# Reading nanobody edits against a Bacillales thiol-disulfide oxidoreductase

The target is a thiol-disulfide oxidoreductase from Bacillales, possibly one domain of it: MKIRNPMPPLEGEEVILNEHKFERQIEGRLVLIYFWSISCKQCEGSLVKLNELKQIFRSKLNILTVHMPRAEKDKAMDPIKDKIENLAIPFPVFVDSELKISDAFQNQIVPAFYLFDQEGLLRFYKVGLMSTKQLEQKISRII

The starting binder is a nanobody, numbered straight along the chain shown: DVQLVESGGGLVQPGGSLRLSCAASESVSPRSVMAWYRQGPGEQRELVAVITSSGSAAYADSVKGRFTISRDNAKNMVYLLMSNLRPEDTAVYYCNRLFGGPWGQGTQVTVSS

Co-folded model of the target and the binder:
Amino acid sequence: MKIRNPMPPLEGEEVILNEHKFERQIEGRLVLIYFWSISCKQCEGSLVKLNELKQIFRSKLNILTVHMPRAEKDKAMDPIKDKIENLAIPFPVFVDSELKISDAFQNQIVPAFYLFDQEGLLRFYKVGLMSTKQLEQKISRII
Amino acid sequence: DVQLVESGGGLVQPGGSLRLSCAASESVSPRSVMAWYRQGPGEQRELVAVITSSGSAAYADSVKGRFTISRDNAKNMVYLLMSNLRPEDTAVYYCNRLFGGPWGQGTQVTVSS
């Protein structure tokens, strides 16, 4: 992915979990795409803290998450559902067991963060850990 | 060229049903996550339903239990079956890829007694 590239089409036979967390309003908002895995303990801290980021920006930011398996065992649906419940994840979760979304983003590592502006163009990304405060600063510069 | 053509809208009484159709051109991958949106008078366009290529679906709370999204990947068609329609469902309905653009012309649904 390169800065100012459009968001890749979301493709594949992805199951969507937490679908009741989809927001009605999507036009004119920034979109943060967060890649994580149930086998990635470092990813869990960011998931919980992303809700704080959402509360700061509210109607200006949509957050979506993509579960990217790191091994075959990560593809089992019940463990993914259990993790979502146990962490009280407040965002939609695309289950990317076919790696179609991950491949379209050219993403190979979790955690990863991709921030798209109101026109759907990539403005920032980070592969690896990033604090929610750093994300807040990046978002504030775009808004 | 036109990438998305919505049809099947019309005037219907409260409690009625309609089936909307979306014909996507070959430039829209049949593996794309597709969505129906709607825009009421003076409102912003809002997400109504989402469907993956495997048929896994999600719905806005306001339509859950009343609307059913479906698709035919071989024909690159997406459908929205709307039941128990209410006046607040009055809107222009659009289909697209989730987070896609550009938009088609949409199809008007009017629920009025």

Every structure and every outcome below is a computer prediction; nothing here was measured in an assay.

## 1. R31S + S32K

Both edits sit in CDR1. The binder's Arg31 shares a backbone-to-backbone H-bond with the target's Gly12 and forms a salt bridge with its Glu98, though the target's Lys100 is also close. Ser32 only grazes the target's Leu10 and Glu11.

The likely effect of R31S + S32K is that binding gets much weaker, so the starting design stays the running best. The model can't place this variant reliably, so there are no new contacts to read. Losing arginine's charge opposite Glu98 may be part of it, but the two edits can't be separated.

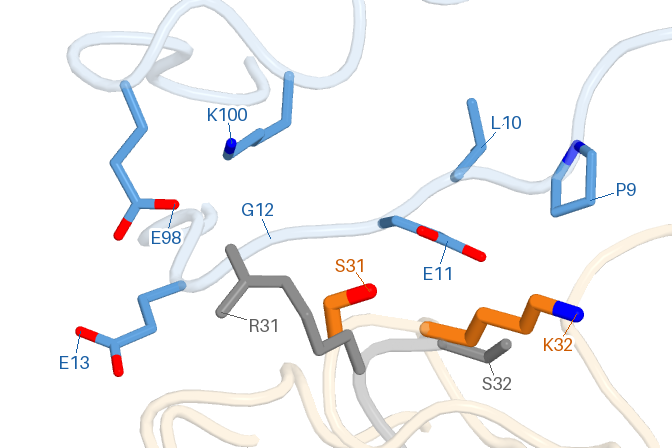
R31S + S32K (orange) laid onto the earlier pose, with the old side chains in gray and target residues, including Gly12, Glu98 and Lys100, in blue. The close-ups each come from a single predicted structure, whose polar contacts are dashed; the text follows the consensus of the predictions, so the two can differ.

## 2. F99Y

Phe99, in CDR3, sits among the target's Met7, Leu10, Ile26, Val31 and Leu64, a greasy patch.

Binding strength for the F99Y variant seems higher than for the starting design, and Tyr99 is carried forward. The ring keeps all five neighbors and gains an H-bond to the target's Asn62. That is probably the benefit: same aromatic packing, plus a partner for a polar group. It comes despite Thr52 losing its contacts with Glu14 and Ala58 losing Phe22.

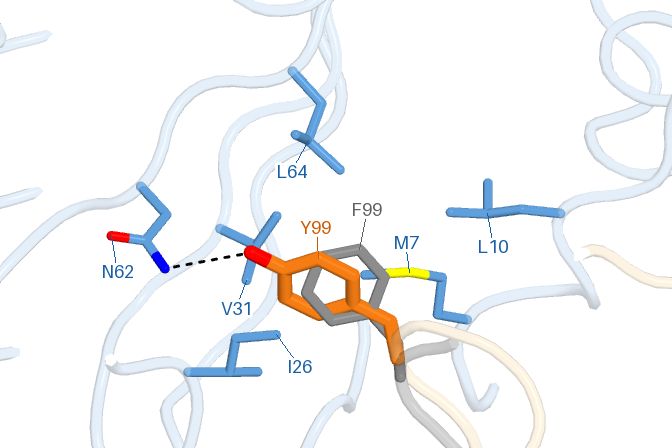
F99Y beside the target's Met7, Leu10, Ile26, Val31, Asn62 and Leu64.

## 3. S32A + V33P

Back to CDR1. Ser32 has only slight contact with the target's Leu10 and Glu11. Val33 pairs backbone to backbone with Leu10 and also packs against it.

Benchmarked against the running best, the S32A + V33P variant is predicted to rank far lower for binding, and is dropped. Ala32 now rests on Glu11, while Pro33 touches Ile16 and loses both links to Leu10. Ser53's backbone bond to Gly12 disappears too. Proline is a poor fit for backbone pairing, which likely hurts here.

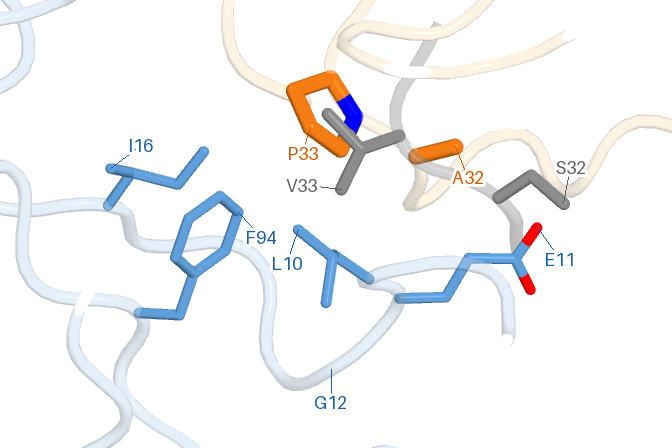
S32A + V33P near the target's Leu10, Glu11, Gly12, Ile16 and Phe94.

## 4. S56D + Y99V

Ser56, in CDR2, brushes the target's Val15 and Ile16. Tyr99 has the greasy contacts and the Asn62 H-bond described in trial 2.

The S56D + Y99V variant should bind the target far less tightly than the running best, which stands. No trustworthy pose comes out, so the contacts can't say why. One plausible factor is that valine is smaller than tyrosine and has no hydroxyl for Asn62.

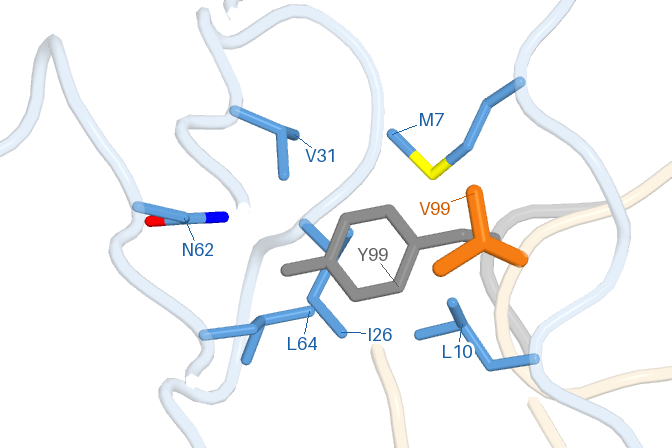
Y99V beside the target's Met7, Leu10, Ile26, Val31, Asn62 and Leu64.

## 5. L98I

Leu98, next door in CDR3, packs against the target's Leu10, Phe22 and Phe94.

The likely effect of L98I is that binding gets weaker, so Leu98 stays. Ile98 keeps Phe22 but loses Leu10 and Phe94, and the backbone bonds from Arg31, Val33 and Ser53 go as well. Leucine and isoleucine are equally greasy, so the difference is probably one of shape.

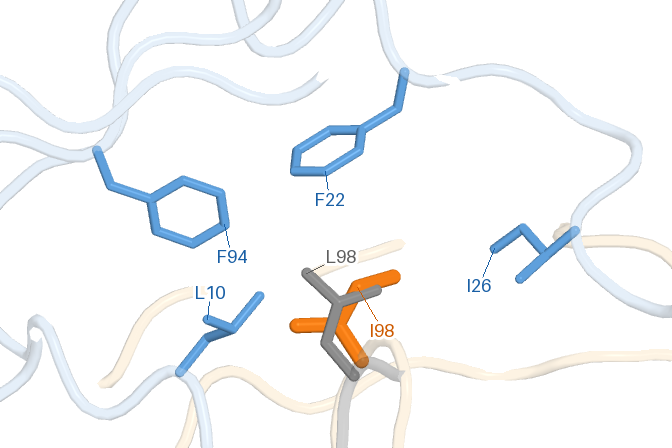
L98I near the target's Leu10, Phe22, Ile26 and Phe94.

## 6. A58S + R97N

Ala58, at the end of CDR2, now packs on the target's Glu19. Arg97, in CDR3, lies against its Pro9.

Binding strength for the A58S + R97N variant seems far lower than for the running best, which is kept. Ser58 still packs on Glu19, but Asn97 hardly reaches Pro9, and Leu98 loses Leu10 and Phe94. Asparagine is shorter than arginine, which may explain the lost reach; the pair doesn't show which edit does the damage.

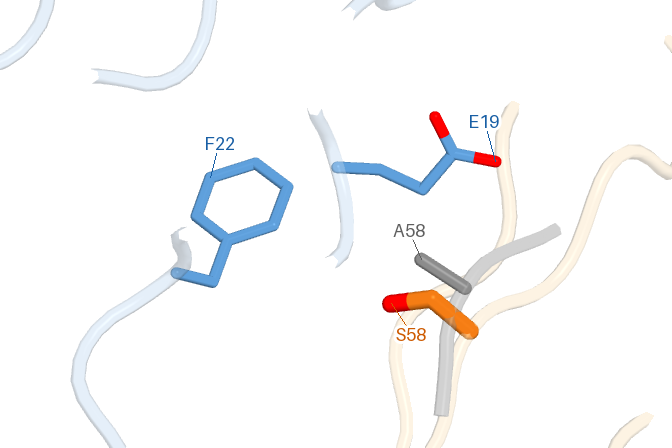
A58S near the target's Glu19 and Phe22.

## 7. S29V

Ser29, in CDR1, is at the rim, just within reach of the target's Glu11.

Benchmarked against the running best, the S29V variant is predicted to rank lower for binding, and is not kept. Val29 has no lasting contact with the target. Arg31 also loses its salt bridge with Glu13, and Ser53 swaps its backbone bond to Gly12 for a side-chain H-bond to Glu13's backbone. A greasy side chain probably has little to gain beside a charged glutamate.

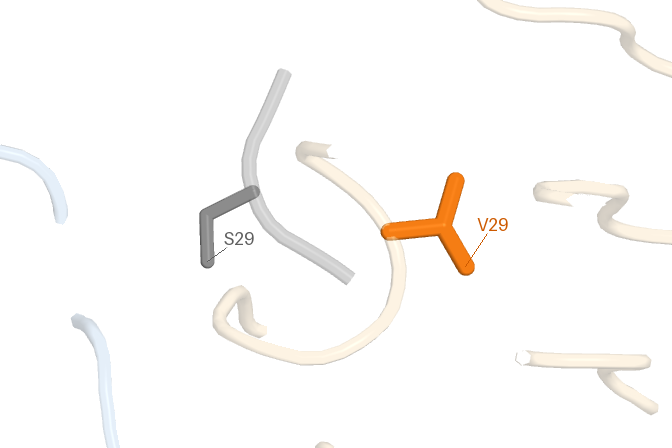
S29V with the old binder laid onto the new pose; no target residue is close enough to be drawn.

## 8. R31S + V33T

In the running best, Arg31 pairs by backbone with the target's Gly12, packs on Glu13 and Lys100, and forms a salt bridge with Glu13. Val33 pairs with Leu10 and packs on it.

The R31S + V33T variant should bind the target less tightly than the running best, so neither edit is adopted. Both backbone bonds survive, and Thr33's side chain adds an H-bond to Leu10's backbone. That gain probably doesn't make up for the lost arginine charge and the lost greasy packing.

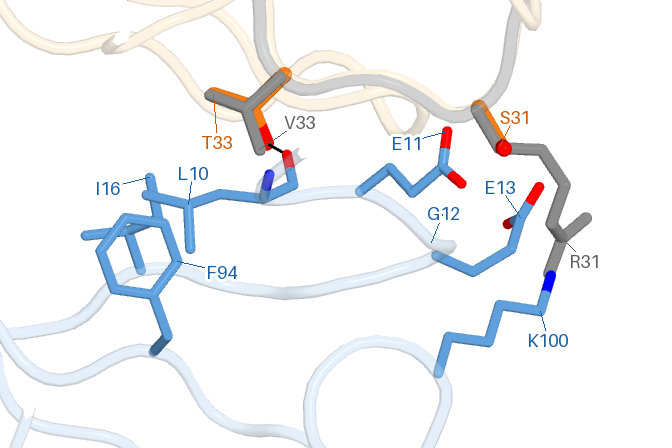
R31S + V33T near the target's Leu10, Glu11, Gly12, Glu13, Ile16, Phe94 and Lys100.

## 9. S53F + S54G

These CDR2 serines are both bonded to the target: Ser53 to Gly12, through its backbone and its side chain, and Ser54's side chain to the backbone of Glu13.

The likely effect of S53F + S54G is that binding gets stronger, and both edits join the running best. Yet the listed H-bonds vanish: Phe53 packs on Glu13, and Gly54 has only faint contact with Gly12 and Glu13. The contacts don't account for the gain, and the credit can't be split.

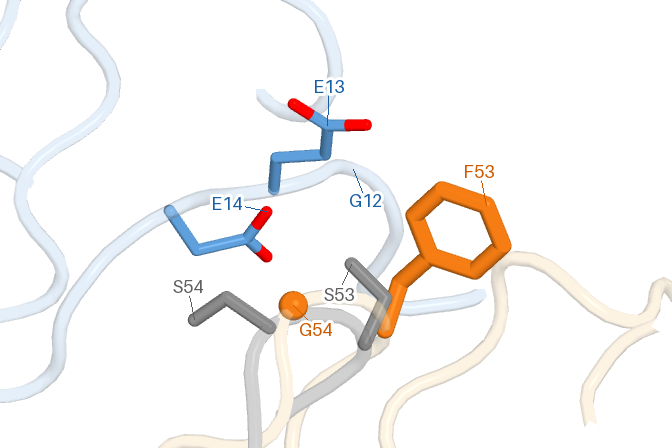
S53F + S54G near the target's Gly12, Glu13 and Glu14.

## 10. R31D + S56D

Arg31 now packs on the target's Glu11 and keeps its backbone bond to Gly12. Ser56 still just brushes Val15 and Ile16.

Binding strength for the R31D + S56D variant seems far lower than for the running best, which is unchanged. Asp31 holds the Gly12 bond and gains a salt bridge with Lys100, but its negative charge sits close to Glu11. Asp56 comes near Glu14. Repulsion from this acidic stretch is a likely cause.

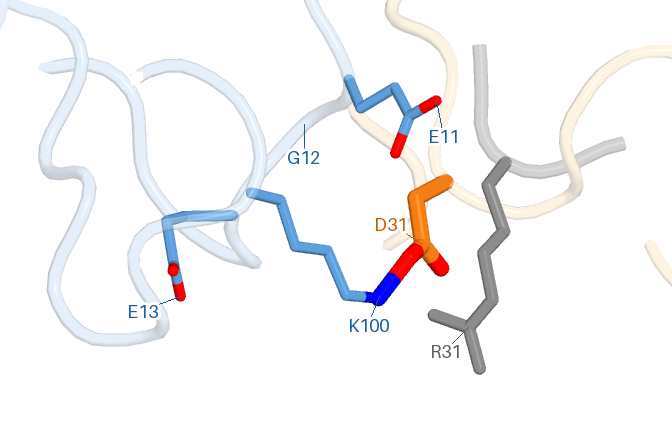
R31D near the target's Glu11, Gly12, Glu13 and Lys100.

## 11. Y99M

Tyr99 packs on the target's Met7, Ile26, Val31 and Leu64 and H-bonds to Asn62.

Benchmarked against the running best, the Y99M variant is predicted to rank far lower for binding, so Tyr99 stays. Met99 keeps Met7, Ile26 and Val31 but loses Leu64 and Asn62. Methionine is greasy enough, but has neither the ring nor the hydroxyl, which likely matters.

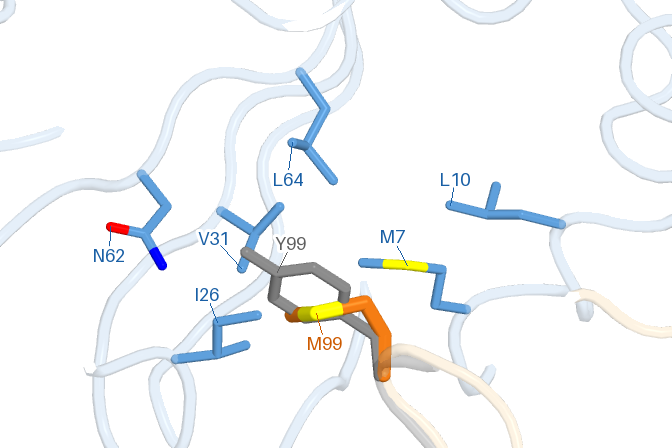
Y99M beside the target's Met7, Leu10, Ile26, Val31, Asn62 and Leu64.

## 12. Y99E

Same position, same starting contacts: four greasy neighbors and Asn62.

The Y99E variant should bind the target far less tightly than the running best, and is discarded. The model finds no dependable placement. A negative charge is probably costly among so many greasy side chains.

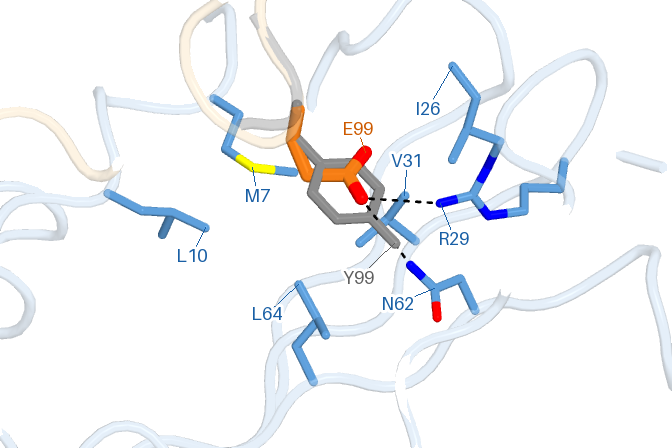
Y99E near the target's Met7, Leu10, Ile26, Arg29, Val31, Asn62 and Leu64.

## 13. V33Y + G101R

Val33 has its backbone bond to the target's Leu10 and packs on that residue alone. Gly101, in CDR3, has no steady contact.

The likely effect of V33Y + G101R is that binding gets stronger, and both edits are carried forward. Tyr33 keeps the backbone bond and spreads over Leu10, Glu11, Gly12, Ile16 and Phe94. Arg101's side chain H-bonds to the backbone of Gln118. Larger reach at both sites is the likely reason, though their shares are unknown.

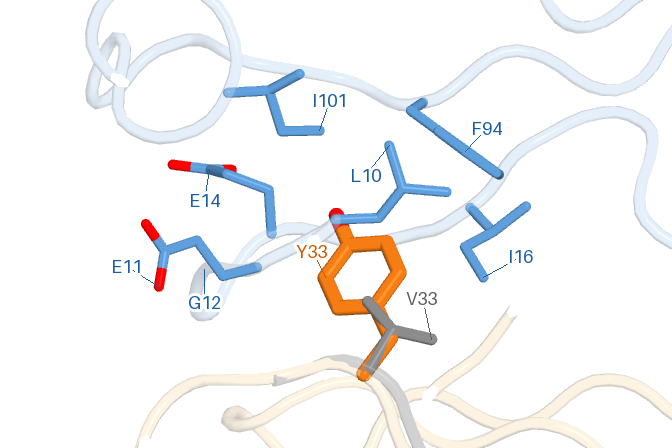
V33Y near the target's Leu10, Glu11, Gly12, Glu14, Ile16, Phe94 and Ile101.

## 14. Y33L + G54E

Tyr33 has the broad contacts just described; Gly54 lies lightly by the target's Gly12 and Glu13.

Binding strength for the Y33L + G54E variant seems far lower than for the running best, which holds. Leu33 keeps the backbone bond and most of the packing, but not Leu10. Glu54 lands on Glu13 and Glu14, and Arg31 loses its salt bridge with Glu98. Like charges meeting at position 54 are a probable problem, though Leu33 may contribute.

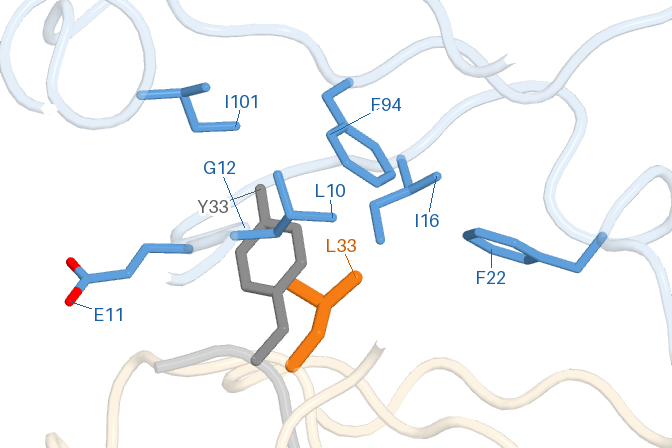
Y33L near the target's Leu10, Glu11, Gly12, Ile16, Phe22, Phe94 and Ile101.

## 15. L98R + Y99I

Leu98 packs on the target's Leu10, Phe22 and Phe94; Tyr99 has its greasy pocket and Asn62.

Benchmarked against the running best, the L98R + Y99I variant is predicted to rank far lower for binding, and goes no further. Again there is no reliable pose. Arginine's charge probably suits Leu98's greasy surroundings badly, but Ile99 changed at the same time.

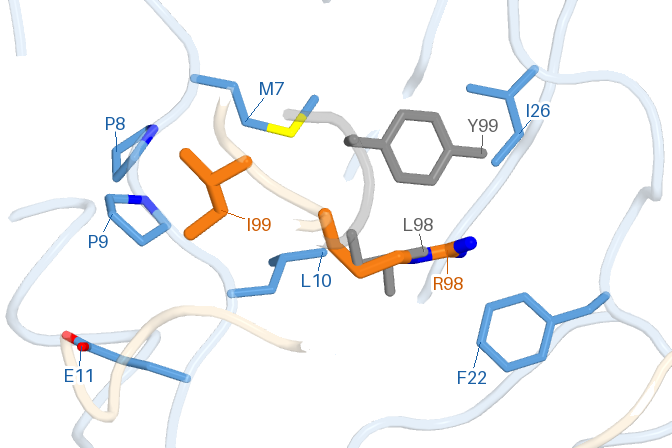
L98R + Y99I laid onto the earlier pose, near the target's Met7, Pro8, Pro9, Leu10, Glu11, Phe22 and Ile26.

## 16. P30R + A58S

Pro30, in CDR1, has no steady contact with the target. Ala58 packs on Glu19 and Phe22.

The P30R + A58S variant should bind the target more tightly than the running best, and replaces it. Arg30 still makes no steady contact, and Ser58 keeps Glu19 but loses Phe22, so the contacts don't explain the gain. Arg30's positive charge may help at a distance, given the many glutamates on this face.

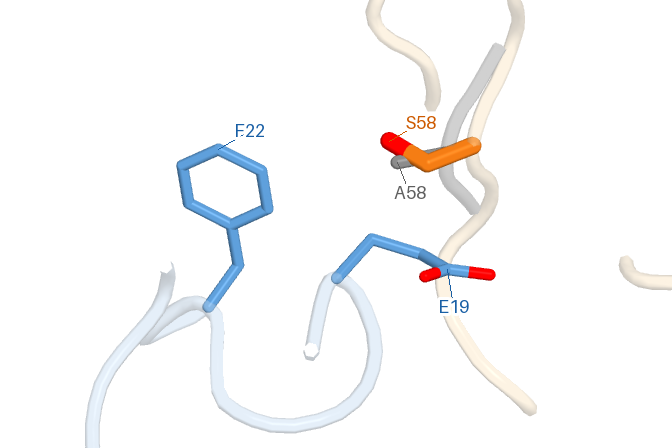
A58S near the target's Glu19 and Phe22.

## 17. Y33V

This edit puts the original valine back at 33, where Tyr33 touches Leu10, Glu11, Gly12, Ile16 and Phe94 on the target.

The likely effect of Y33V is that binding gets weaker, so Tyr33 stays. Val33 keeps the backbone bond, Leu10 and Ile16, but loses Glu11, Gly12 and Phe94. With nothing else edited, this supports tyrosine's wider reach as a real part of the prediction.

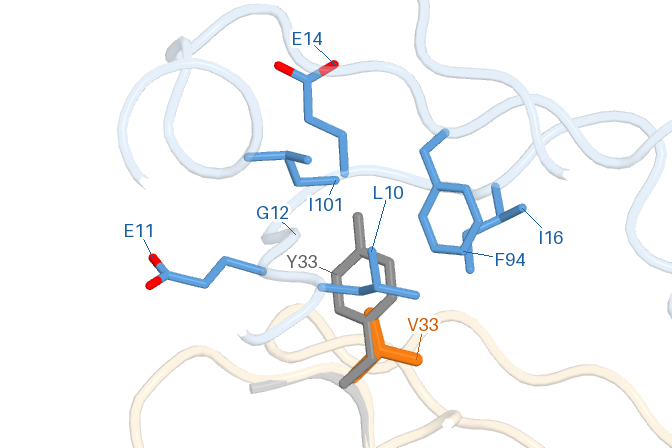
Y33V near the target's Leu10, Glu11, Gly12, Glu14, Ile16, Phe94 and Ile101.

## 18. S32H + S58H

Ser32 lightly touches the target's Pro9, Leu10 and Glu11; Ser58 packs on Glu19.

Binding strength for the S32H + S58H variant seems far lower than for the running best, and neither edit is kept. His32 packs on Pro9, and His58 on Ile16 and Glu19, but Arg31 loses its salt bridge with Glu98. The added bulk may disturb that pairing; the edits can't be told apart.

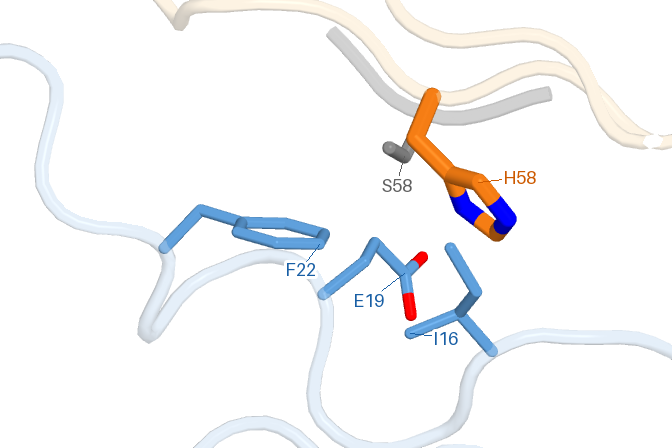
S58H near the target's Ile16, Glu19 and Phe22.

## The overall best

The best design is the one from trial 16, predicted to bind far more strongly than the start: DVQLVESGGGLVQPGGSLRLSCAASESVSRRSYMAWYRQGPGEQRELVAVITFGGSASYADSVKGRFTISRDNAKNMVYLLMSNLRPEDTAVYYCNRLYGRPWGQGTQVTVSS

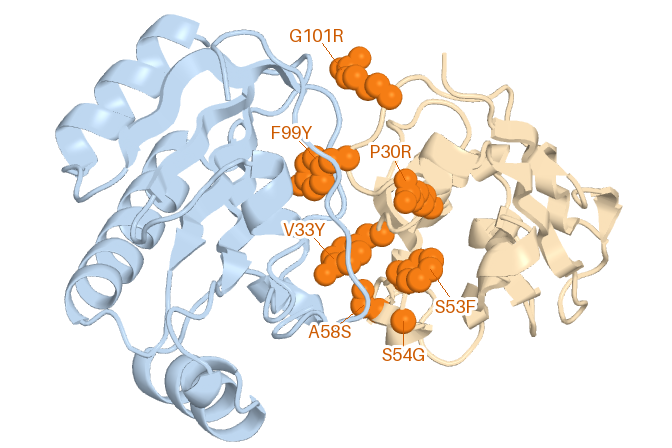
The whole final complex, target pale blue and binder pale orange, with side chains that differ from the start as orange spheres.

## What this target wants from a binder

The predictions favor a greasy, aromatic center with positive charge around it. Position 99 is the clearest case: tyrosine, with its ring in the greasy pocket and an H-bond to Asn62, beats phenylalanine, methionine and glutamate in single edits. Position 98 favors leucine over isoleucine. Position 33 favors tyrosine over valine, with its backbone bond to Leu10 intact.

At 31, arginine suits the neighboring Glu13 and Glu98; serine and aspartate there both fared worse, though always alongside another edit. Arg101 and Arg30 also arrived in successful pairs, as did Phe53, Gly54 and Ser58, so their separate worth is unproven. Ser58 also appeared in a losing pair.

What to avoid, as far as the predictions go: negative charge facing the target's glutamates, charge in the greasy center, and proline at 33. Small, light-touching serines at 29 and 32 are best left alone, since no replacement tried there helped.